Side-chain replacements in a nanobody against a cobalamin-dependent methionine synthase-like protein

The target was the cobalamin-dependent methionine synthase-like protein from Aminicella lysinilytica, possibly a single domain of it.

Target sequence: MKKKILRITEQELHRQAESIFIKACGFDLSKEKDRRMMATARAVWSQEYEGREFPAIIGSFGADTFADGIVDLGDGPISCNIFEGIPEDAVSEVYAFTLTAGEYSIDSDSDMMGYVYADIWGTSYVEAASEYVKSLIDSGIGSGLTLSPEFGPGYFGIPVENTRKLADILRADDIGIQVNDGGLLIPQKSCASIMFAFHDFQLDAPAACVTCQGAKGGCKFCNITKK

Starting nanobody, numbered sequentially along the chain: QVQLQESGGGLVQAGESLRLSCAASGGTSSIYSMGWFRQAPGKEREFVASILWIGTPIYAMDFVKGRFTISRDNSKNTLYLQMNSLKPEDTAVYYCAASTRRFITVFEYLYDYWGQGTQVTVSS

In silico complex, binder last:
Amino acid sequence: MKKKILRITEQELHRQAESIFIKACGFDLSKEKDRRMMATARAVWSQEYEGREFPAIIGSFGADTFADGIVDLGDGPISCNIFEGIPEDAVSEVYAFTLTAGEYSIDSDSDMMGYVYADIWGTSYVEAASEYVKSLIDSGIGSGLTLSPEFGPGYFGIPVENTRKLADILRADDIGIQVNDGGLLIPQKSCASIMFAFHDFQLDAPAACVTCQGAKGGCKFCNITKK
Amino acid sequence: QVQLQESGGGLVQAGESLRLSCAASGGTSSIYSMGWFRQAPGKEREFVASILWIGTPIYAMDFVKGRFTISRDNSKNTLYLQMNSLKPEDTAVYYCAASTRRFITVFEYLYDYWGQGTQVTVSS
Repeated sequence: MKKKILRITEQELHRQAESIFIKACGFDLSKEKDRRMMATARAVWSQEYEGREFPAIIGSFGADTFADGIVDLGDGPISCNIFEGIPEDAVSEVYAFTLTAGEYSIDSDSDMMGYVYADIWGTSYVEAASEYVKSLIDSGIGSGLTLSPEFGPGYFGIPVENTRKLADILRADDIGIQVNDGGLLIPQKSCASIMFAFHDFQLDAPAACVTCQGAKGGCKFCNITKK
Repeated sequence: QVQLQESGGGLVQAGESLRLSCAASGGTSSIYSMGWFRQAPGKEREFVASILWIGTPIYAMDFVKGRFTISRDNSKNTLYLQMNSLKPEDTAVYYCAASTRRFITVFEYLYDYWGQGTQVTVSS
């Protein structure tokens, strides 16, 4: 495993995180009501997120970590139906990464809307940081390679108990991330993800597949890798 | 897919209590939050309460928090709404909803799965 640890500044993420936040809230800033709500949300942002750093760990792995629809980075197998449709010889590299937006302090009992906005901001920064990390990975892969979508425990039918495998191999505890007994990352605004670098192969996944838990016997969308 | 079924609605007198239940089945491990909404006759559907899989519940207004309590039994994949000191203005169809978004929300359009609703009628 080749490993990189970085700390992304809030300033580097802010433009994208704010765009994600506005979309998540469904705000239309041409409307006065939504501008007022956004001003309240920006006050929450200033209190909880302004000036933060977002630590991330990136690991790169050879093609030999993927075989027979299974990813094994050193801590056991990780699989889902979509992996079964990936030609083994299409995989050039496997990447894994983990990152966190940290915790926020607003208590829902004292400020319900502040709590809601802080929670949405946290997710917005995790998504922005994930895009930042994907951009770094993309800039570092060889010419003619393409990156897969981001896969992870709880998504695309990957069981959440696989979270610990990713967290352990990346040493997520080095950036303050722990895994609870249910397979969830702590702090909650964290992620752990896998991506493939492909040659001569492209993987497009419908948005509905992101949250799919994988049905025994399959579903009509599980053939997306079959052409 | 996730299926949600409400129960526990009915006709009660003002001042009485009801407990609503919502049984979740199907691919429930993708759910990050569940909540209750209500729709009174001739009105828009409105947020009542929500709870994350891990986290503190939230309530629409202070008076709802003082009378209503949301809770969840993860072993039964069941969401509850305990409604005390019911008033005629609480008369509505109550809907259970679930979200796969990785954040808590009060906005109904961000909930992905919905139950059929259960009628609560509070007579004076």

All structures and binding changes described here were computed predictions, and none was observed experimentally.

Round 1. The replacement p.Tyr59Ser in CDR2 gave lower predicted affinity than the starting design. The binder's Tyr59 had only grazed the target's Met112, and the serine variant could not be placed reliably on the target. So slight a contact hardly explained the loss, although a larger side chain may have helped support the loop. The starting design remained the running best.

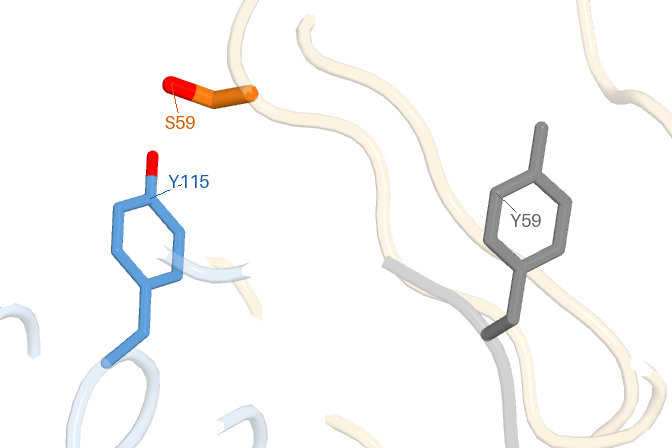
The p.Tyr59Ser variant laid onto the earlier pose near the target's Tyr115, with the old side chain gray, the new one orange and target residues blue. Dashes in these pictures mark polar contacts in a single prediction; the text counts only contacts that most of the models share.

Round 2. With p.Arg102Met + p.Ile104Tyr in CDR3, predicted affinity was much lower. The binder's Arg102 had made backbone hydrogen bonds with the target's Thr123 and Lys189, and had both hydrogen-bonded to and rested against its Tyr155. The binder's Ile104 had lain against Tyr115, Val116 and Asp119 on a target helix, with a backbone hydrogen bond to Asp119.

The variant had no trustworthy pose. Methionine lacks arginine's charge and side-chain hydrogen-bond donors, and tyrosine is much bulkier than isoleucine, so either could have been responsible. Both were discarded.

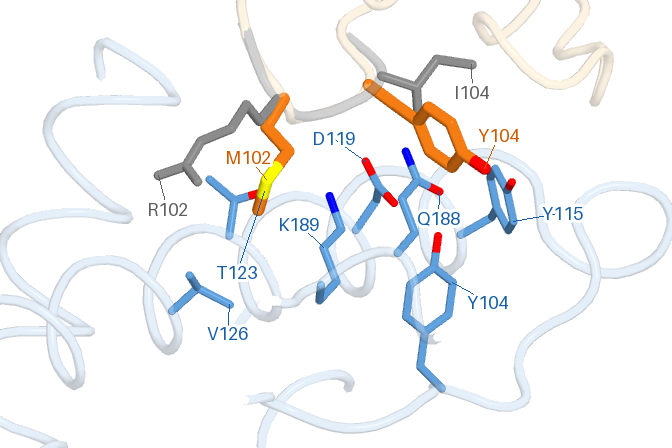
The p.Arg102Met + p.Ile104Tyr variant laid onto the earlier pose, with target residues including Tyr115, Asp119, Thr123 and Lys189.

Round 3. Predicted affinity was higher after p.Ile54Phe + p.Tyr59Ile, both in CDR2. The binder's Ile54 had packed against Leu184 on a target strand, whereas the new Phe54 only brushed it. Ile59 traded tyrosine's marginal contact with the target's Met112 for packing against its Tyr115. Nearby, the binder's Met61 reached Met112 and its Ile58 left Tyr115.

This looked like a rearrangement of hydrophobic contacts along the target helix, but neither replacement could be credited alone. The pair became part of the running best.

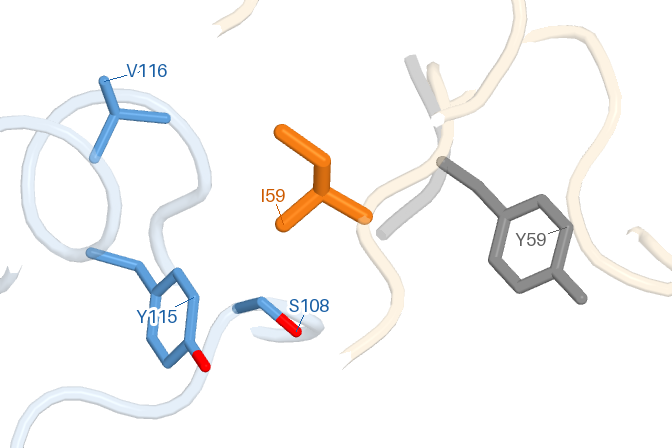
The p.Tyr59Ile site with the old binder laid onto the new pose, beside the target's Ser108, Tyr115 and Val116.

Round 4. The single CDR2 replacement p.Leu52Asn gave much higher predicted affinity. Leucine had scarcely reached Gln188 in a target loop, while asparagine formed a hydrogen bond with it. An amide can both donate and accept hydrogen bonds, which probably made it a better neighbor for glutamine than a hydrocarbon side chain.

The surroundings shifted too. The binder's Ser30, Trp53 and Phe54 gained packing on the target's Thr211, Leu184 and Ile186, respectively. The binder's Tyr32 gave up its own bond to Gln188, and the new Ile59 and Met61 contacts from round 3 disappeared. The benefit may therefore have included better seating of CDR2 on the strand. Asn52 was carried forward.

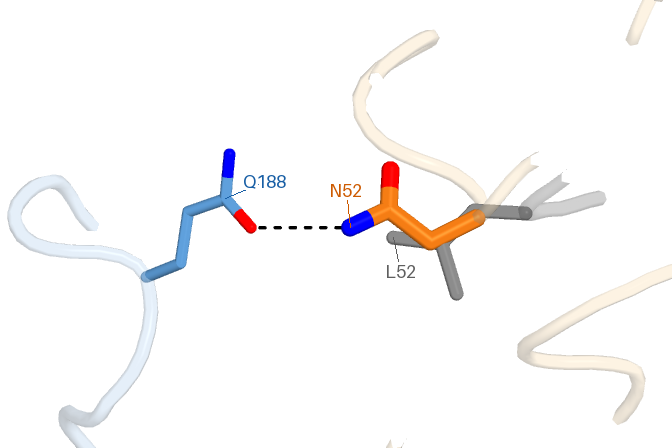
The p.Leu52Asn replacement and the target's Gln188.

Round 5. Combining p.Thr56Asn in CDR2 with p.Ile104Phe in CDR3 left predicted affinity much lower than that of the running best. Asn56 retained threonine's hydrogen bond to the target's Gln188. Phe104, like isoleucine, packed on the target's Tyr115 and Asp119 and kept the backbone bond to Asp119. The binder even gained a bond from Arg102 to the target's Gly154 backbone, and packing between its Tyr109 and the target's Gly26.

These contacts did not account for the drop. An aromatic ring at binder position 104 had now appeared in two unfavorable variants, though never alone. Neither replacement was kept.

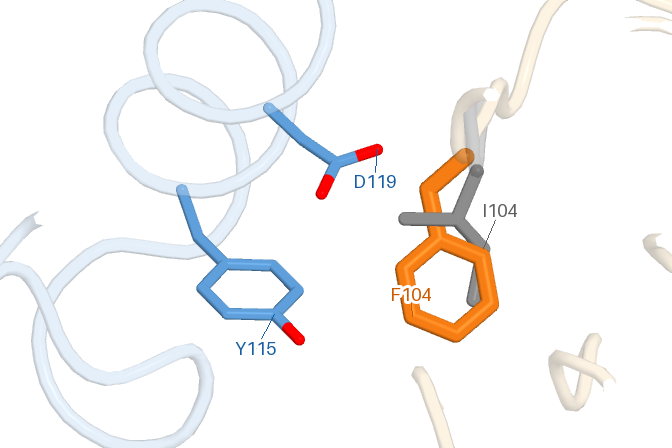
The p.Ile104Phe replacement with the target's Tyr115 and Asp119.

Round 6. For p.Val106Pro in CDR3, predicted affinity came out higher. Valine had packed on the target's Met112 and Met113, and proline kept both while adding Val116, one helical turn along. In CDR2, the binder's Ile58 also reached Val116, and Pro57 gained a backbone hydrogen bond to the target's Ser108.

Proline's compact nonpolar ring plausibly suited this greasy helix face, and its restricted backbone may have steadied the loop. Pro106 joined the running best.

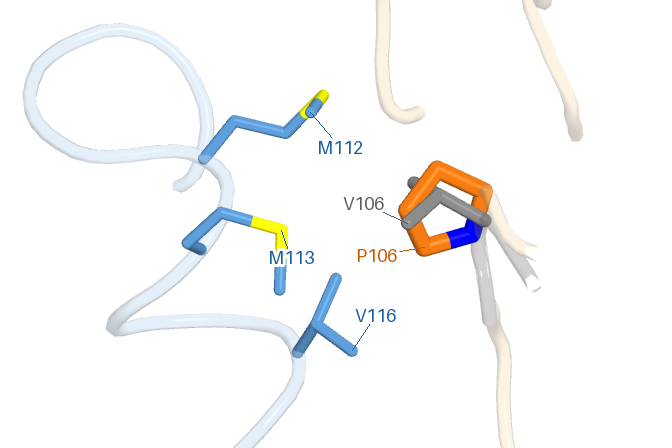
The p.Val106Pro replacement with the target's Met112, Met113 and Val116.

Round 7. Predicted affinity was essentially unchanged by p.Ile59Tyr + p.Tyr109Arg. In CDR2, the restored Tyr59 skimmed the target's Met112 just as isoleucine had. In CDR3, Arg109 preserved tyrosine's hydrogen bond to the backbone of the target's Cys25, while elsewhere the binder's Ile58 lost its packing on the target's Val116.

A backbone carbonyl can accept a bond from either a hydroxyl or a guanidinium group, which could explain the tolerance, although opposing effects of the two replacements could not be excluded. The running best kept Ile59 and Tyr109.

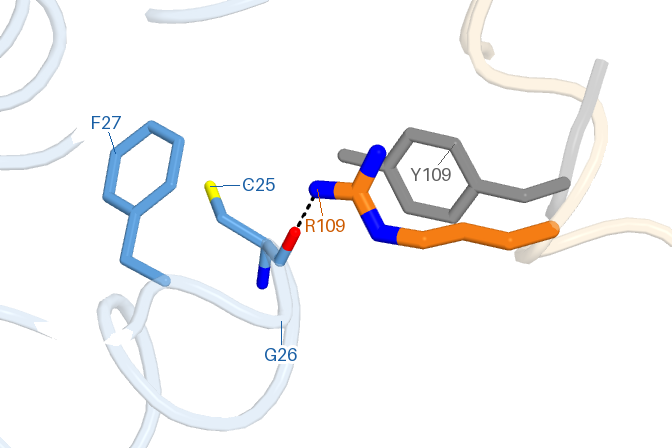
The p.Tyr109Arg replacement near the target's Cys25, Gly26 and Phe27.

Round 8. The replacement p.Phe54Asp in CDR2 resulted in far lower predicted affinity. In the running best, Phe54 spanned the target's Leu184, Ile186 and Gln188, but aspartate reached only Leu184. The binder's Asn52 and Thr56 both lost their hydrogen bonds to Gln188, and its Tyr32 picked one up. The binder's backbone bond to the target's Ser108 moved from Pro57 to Ile58, with Pro57 now resting on the target's Tyr115.

A short, charged side chain was probably a poor cover for this hydrophobic strand surface, and its neighbors appeared to shift as a result. Phe54 stayed.

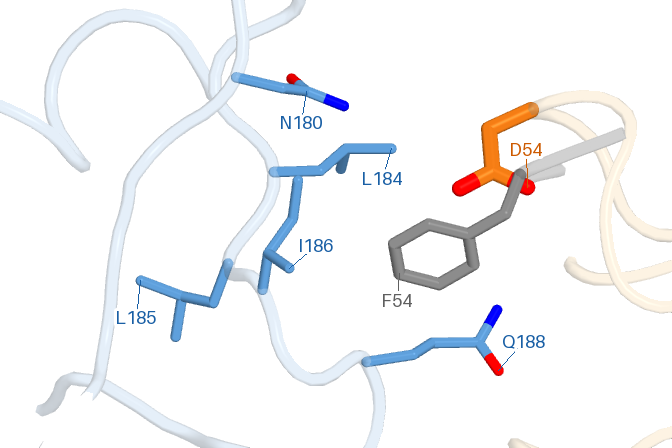
The p.Phe54Asp replacement with target residues including Leu184, Ile186 and Gln188.

Round 9. Introducing p.Ser30Thr in CDR1 left predicted affinity about the same. The binder's Ser30 had no persistent target contact in the running best, whereas threonine packed on the target's Thr211 and hydrogen-bonded to its backbone. The new contacts brought no clear benefit, perhaps because a bond at the edge of an interface largely replaces one to water. Thr30 was not adopted.

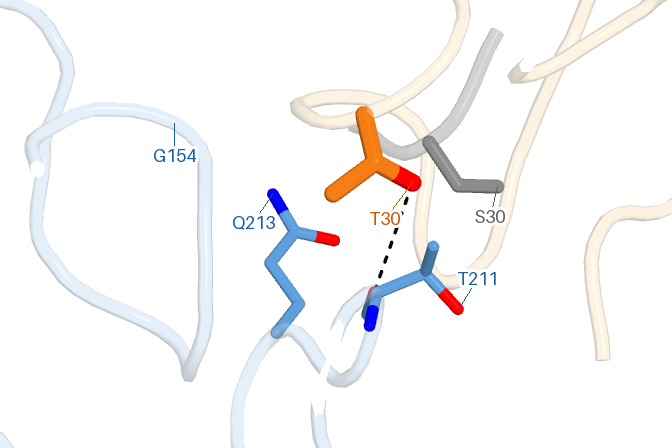
The p.Ser30Thr replacement with the target's Gly154, Thr211 and Gln213.

Round 10. Lower predicted affinity followed p.Phe54Thr. Of phenylalanine's target partners, threonine held on to Leu184 and let go of Ile186 and Gln188. The binder again lost the bonds from Asn52 and Thr56 to Gln188, along with the Pro57 backbone bond to the target's Ser108. New packing of the binder's Pro57 on the target's Tyr115, and of its Ile59 on Met112 and Tyr115, evidently did not compensate.

Threonine is uncharged, so the loss suggested that aspartate's charge had not been the only problem and that reach mattered as well. The running best was unchanged.

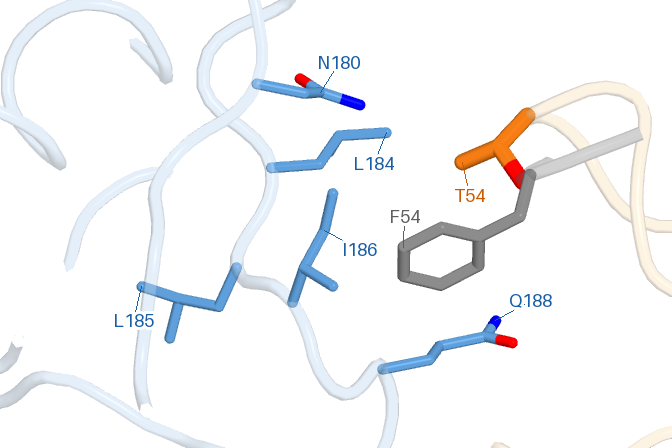
The p.Phe54Thr replacement beside the target's Leu184, Ile186 and Gln188.

Round 11. The pair p.Ser29Phe + p.Tyr109Arg had much lower predicted affinity. In CDR1, Ser29 had made glancing contact with the target's Gln213, and phenylalanine found no stable partner. Arg109 again kept the bond to the target's Cys25 backbone. Farther away, the binder's Thr56 lost its bond to the target's Gln188, and its Pro106 came off the target's Met113.

Because Arg109 had been tolerated in round 7, suspicion fell on a bulky Phe29 disturbing the loops, but neither was tested alone. Both were dropped.

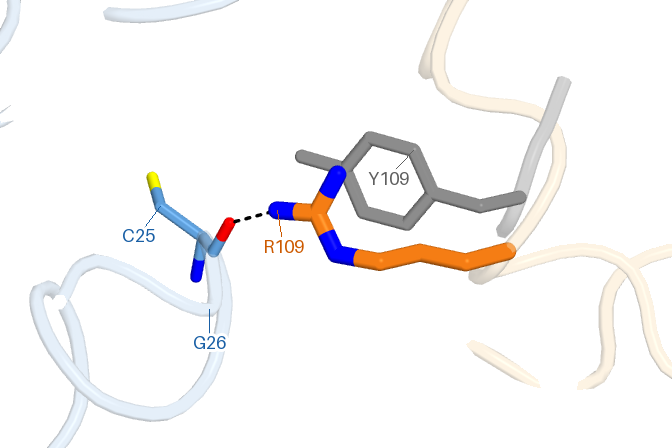
The p.Tyr109Arg replacement with the target's Cys25 and Gly26.

Round 12. With p.Thr56Val in CDR2, predicted affinity showed no real change. The binder's Thr56 had packed on the target's Tyr115 and hydrogen-bonded to its Gln188. Valine, nearly the same shape but without a hydroxyl, kept only the packing. That suggested the hydrogen bond was dispensable as long as a branched side chain filled the space. The running best retained threonine.

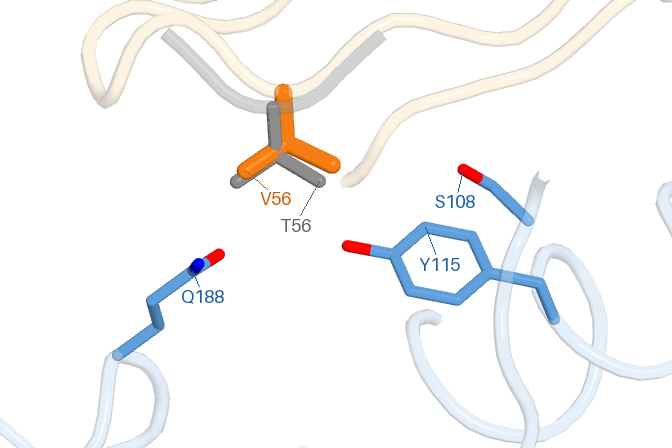
The p.Thr56Val replacement with the target's Ser108, Tyr115 and Gln188.

Round 13. Predicted affinity was lower with p.Thr56Ala. Alanine lost threonine's packing on the target's Tyr115 and was left with a faint contact to its Gln188. The binder's Ile58 came off the target's Met112 and Tyr115 and took over the Ser108 backbone bond from Pro57. Meanwhile, the binder's Pro57 settled against Tyr115 and its Ile59 against Met112.

Set beside the valine result, this pointed to shape and bulk as the useful features at position 56. It also fit round 5, where asparagine kept the hydrogen bond in an unfavorable, though doubly changed, variant. Alanine was not carried forward.

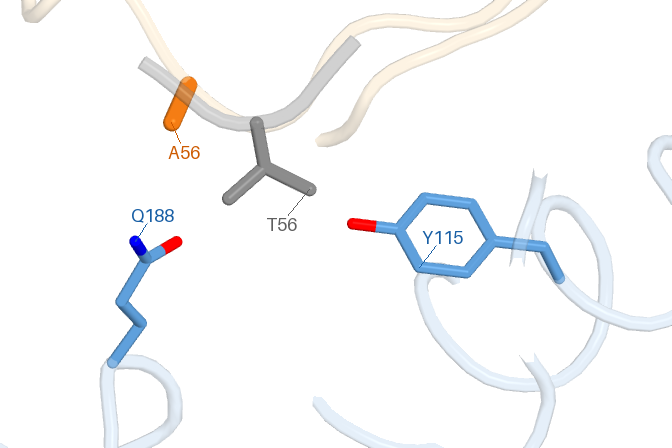
The p.Thr56Ala replacement with the target's Tyr115 and Gln188.

Round 14. The replacement p.Phe54Val gave much lower predicted affinity. Where phenylalanine had packed on the target's Leu184, Ile186 and Gln188, valine made only weak contact with Leu184 and Gln188. The binder's Thr56 also lost its bond to Gln188.

Being hydrophobic was apparently not enough, since valine, like aspartate and threonine, fell short of Ile186. The contacts did not clearly explain why it fared worse than the similarly sized threonine. Phe54 was retained.

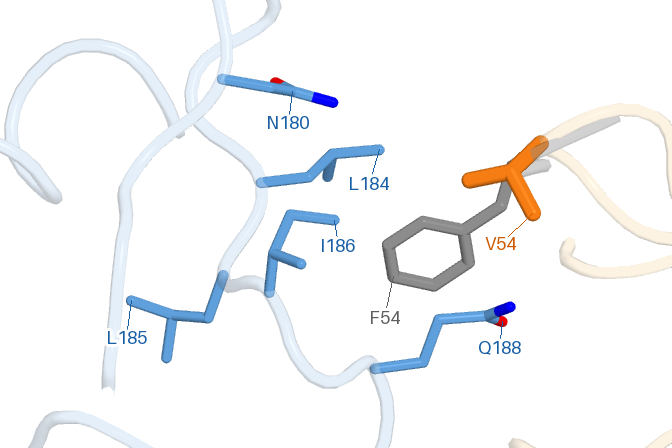
The p.Phe54Val replacement with target residues including Leu184, Ile186 and Gln188.

The overall best was the round 6 design, carrying p.Leu52Asn + p.Ile54Phe + p.Tyr59Ile + p.Val106Pro. Its predicted affinity was much higher than that of the starting nanobody, and its interface was modelled with confidence.

Final sequence: QVQLQESGGGLVQAGESLRLSCAASGGTSSIYSMGWFRQAPGKEREFVASINWFGTPIIAMDFVKGRFTISRDNSKNTLYLQMNSLKPEDTAVYYCAASTRRFITPFEYLYDYWGQGTQVTVSS

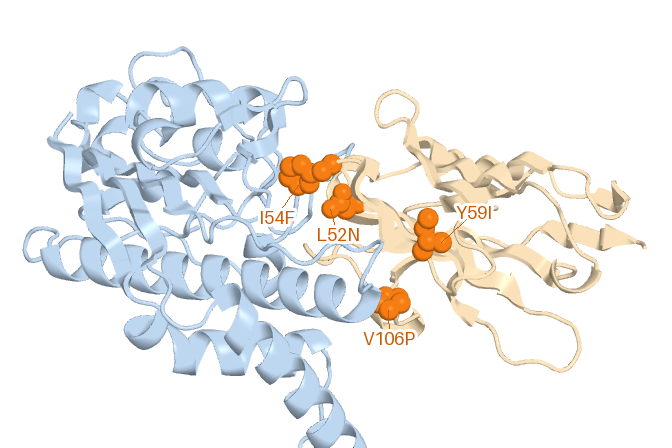
The whole final complex, with the target pale blue, the binder pale orange and the side chains that differ from the start as orange spheres.

In CDR2, the predictions favored a small amide at position 52 to pair with the target's Gln188, and a large aromatic at 54 to cover Leu184 and Ile186 alongside the binder's Trp53. Position 56 did best with a branched side chain, threonine or valine, against the target's Tyr115. The helix face bearing the target's Met112, Met113 and Val116 suited nonpolar partners, notably the binder's Pro106 and Ile58.

The rest of the CDR3 interface was carried by Arg102 at the target's Tyr155, Phe103 against its Ala24, Asp119, Ile120 and Thr123, Ile104 on Tyr115 and Asp119, and Phe107 on Met37 and Met113. The two phenylalanines were never varied. Binder position 109 appeared to accept either tyrosine or arginine as a hydrogen-bond donor to the target's Cys25 backbone.

The predictions argued against small or acidic residues at binder position 54, alanine at 56 and serine at 59. Methionine at 102, aromatics at 104, asparagine at 56 and phenylalanine at 29 were also suspect, though only on evidence from paired replacements.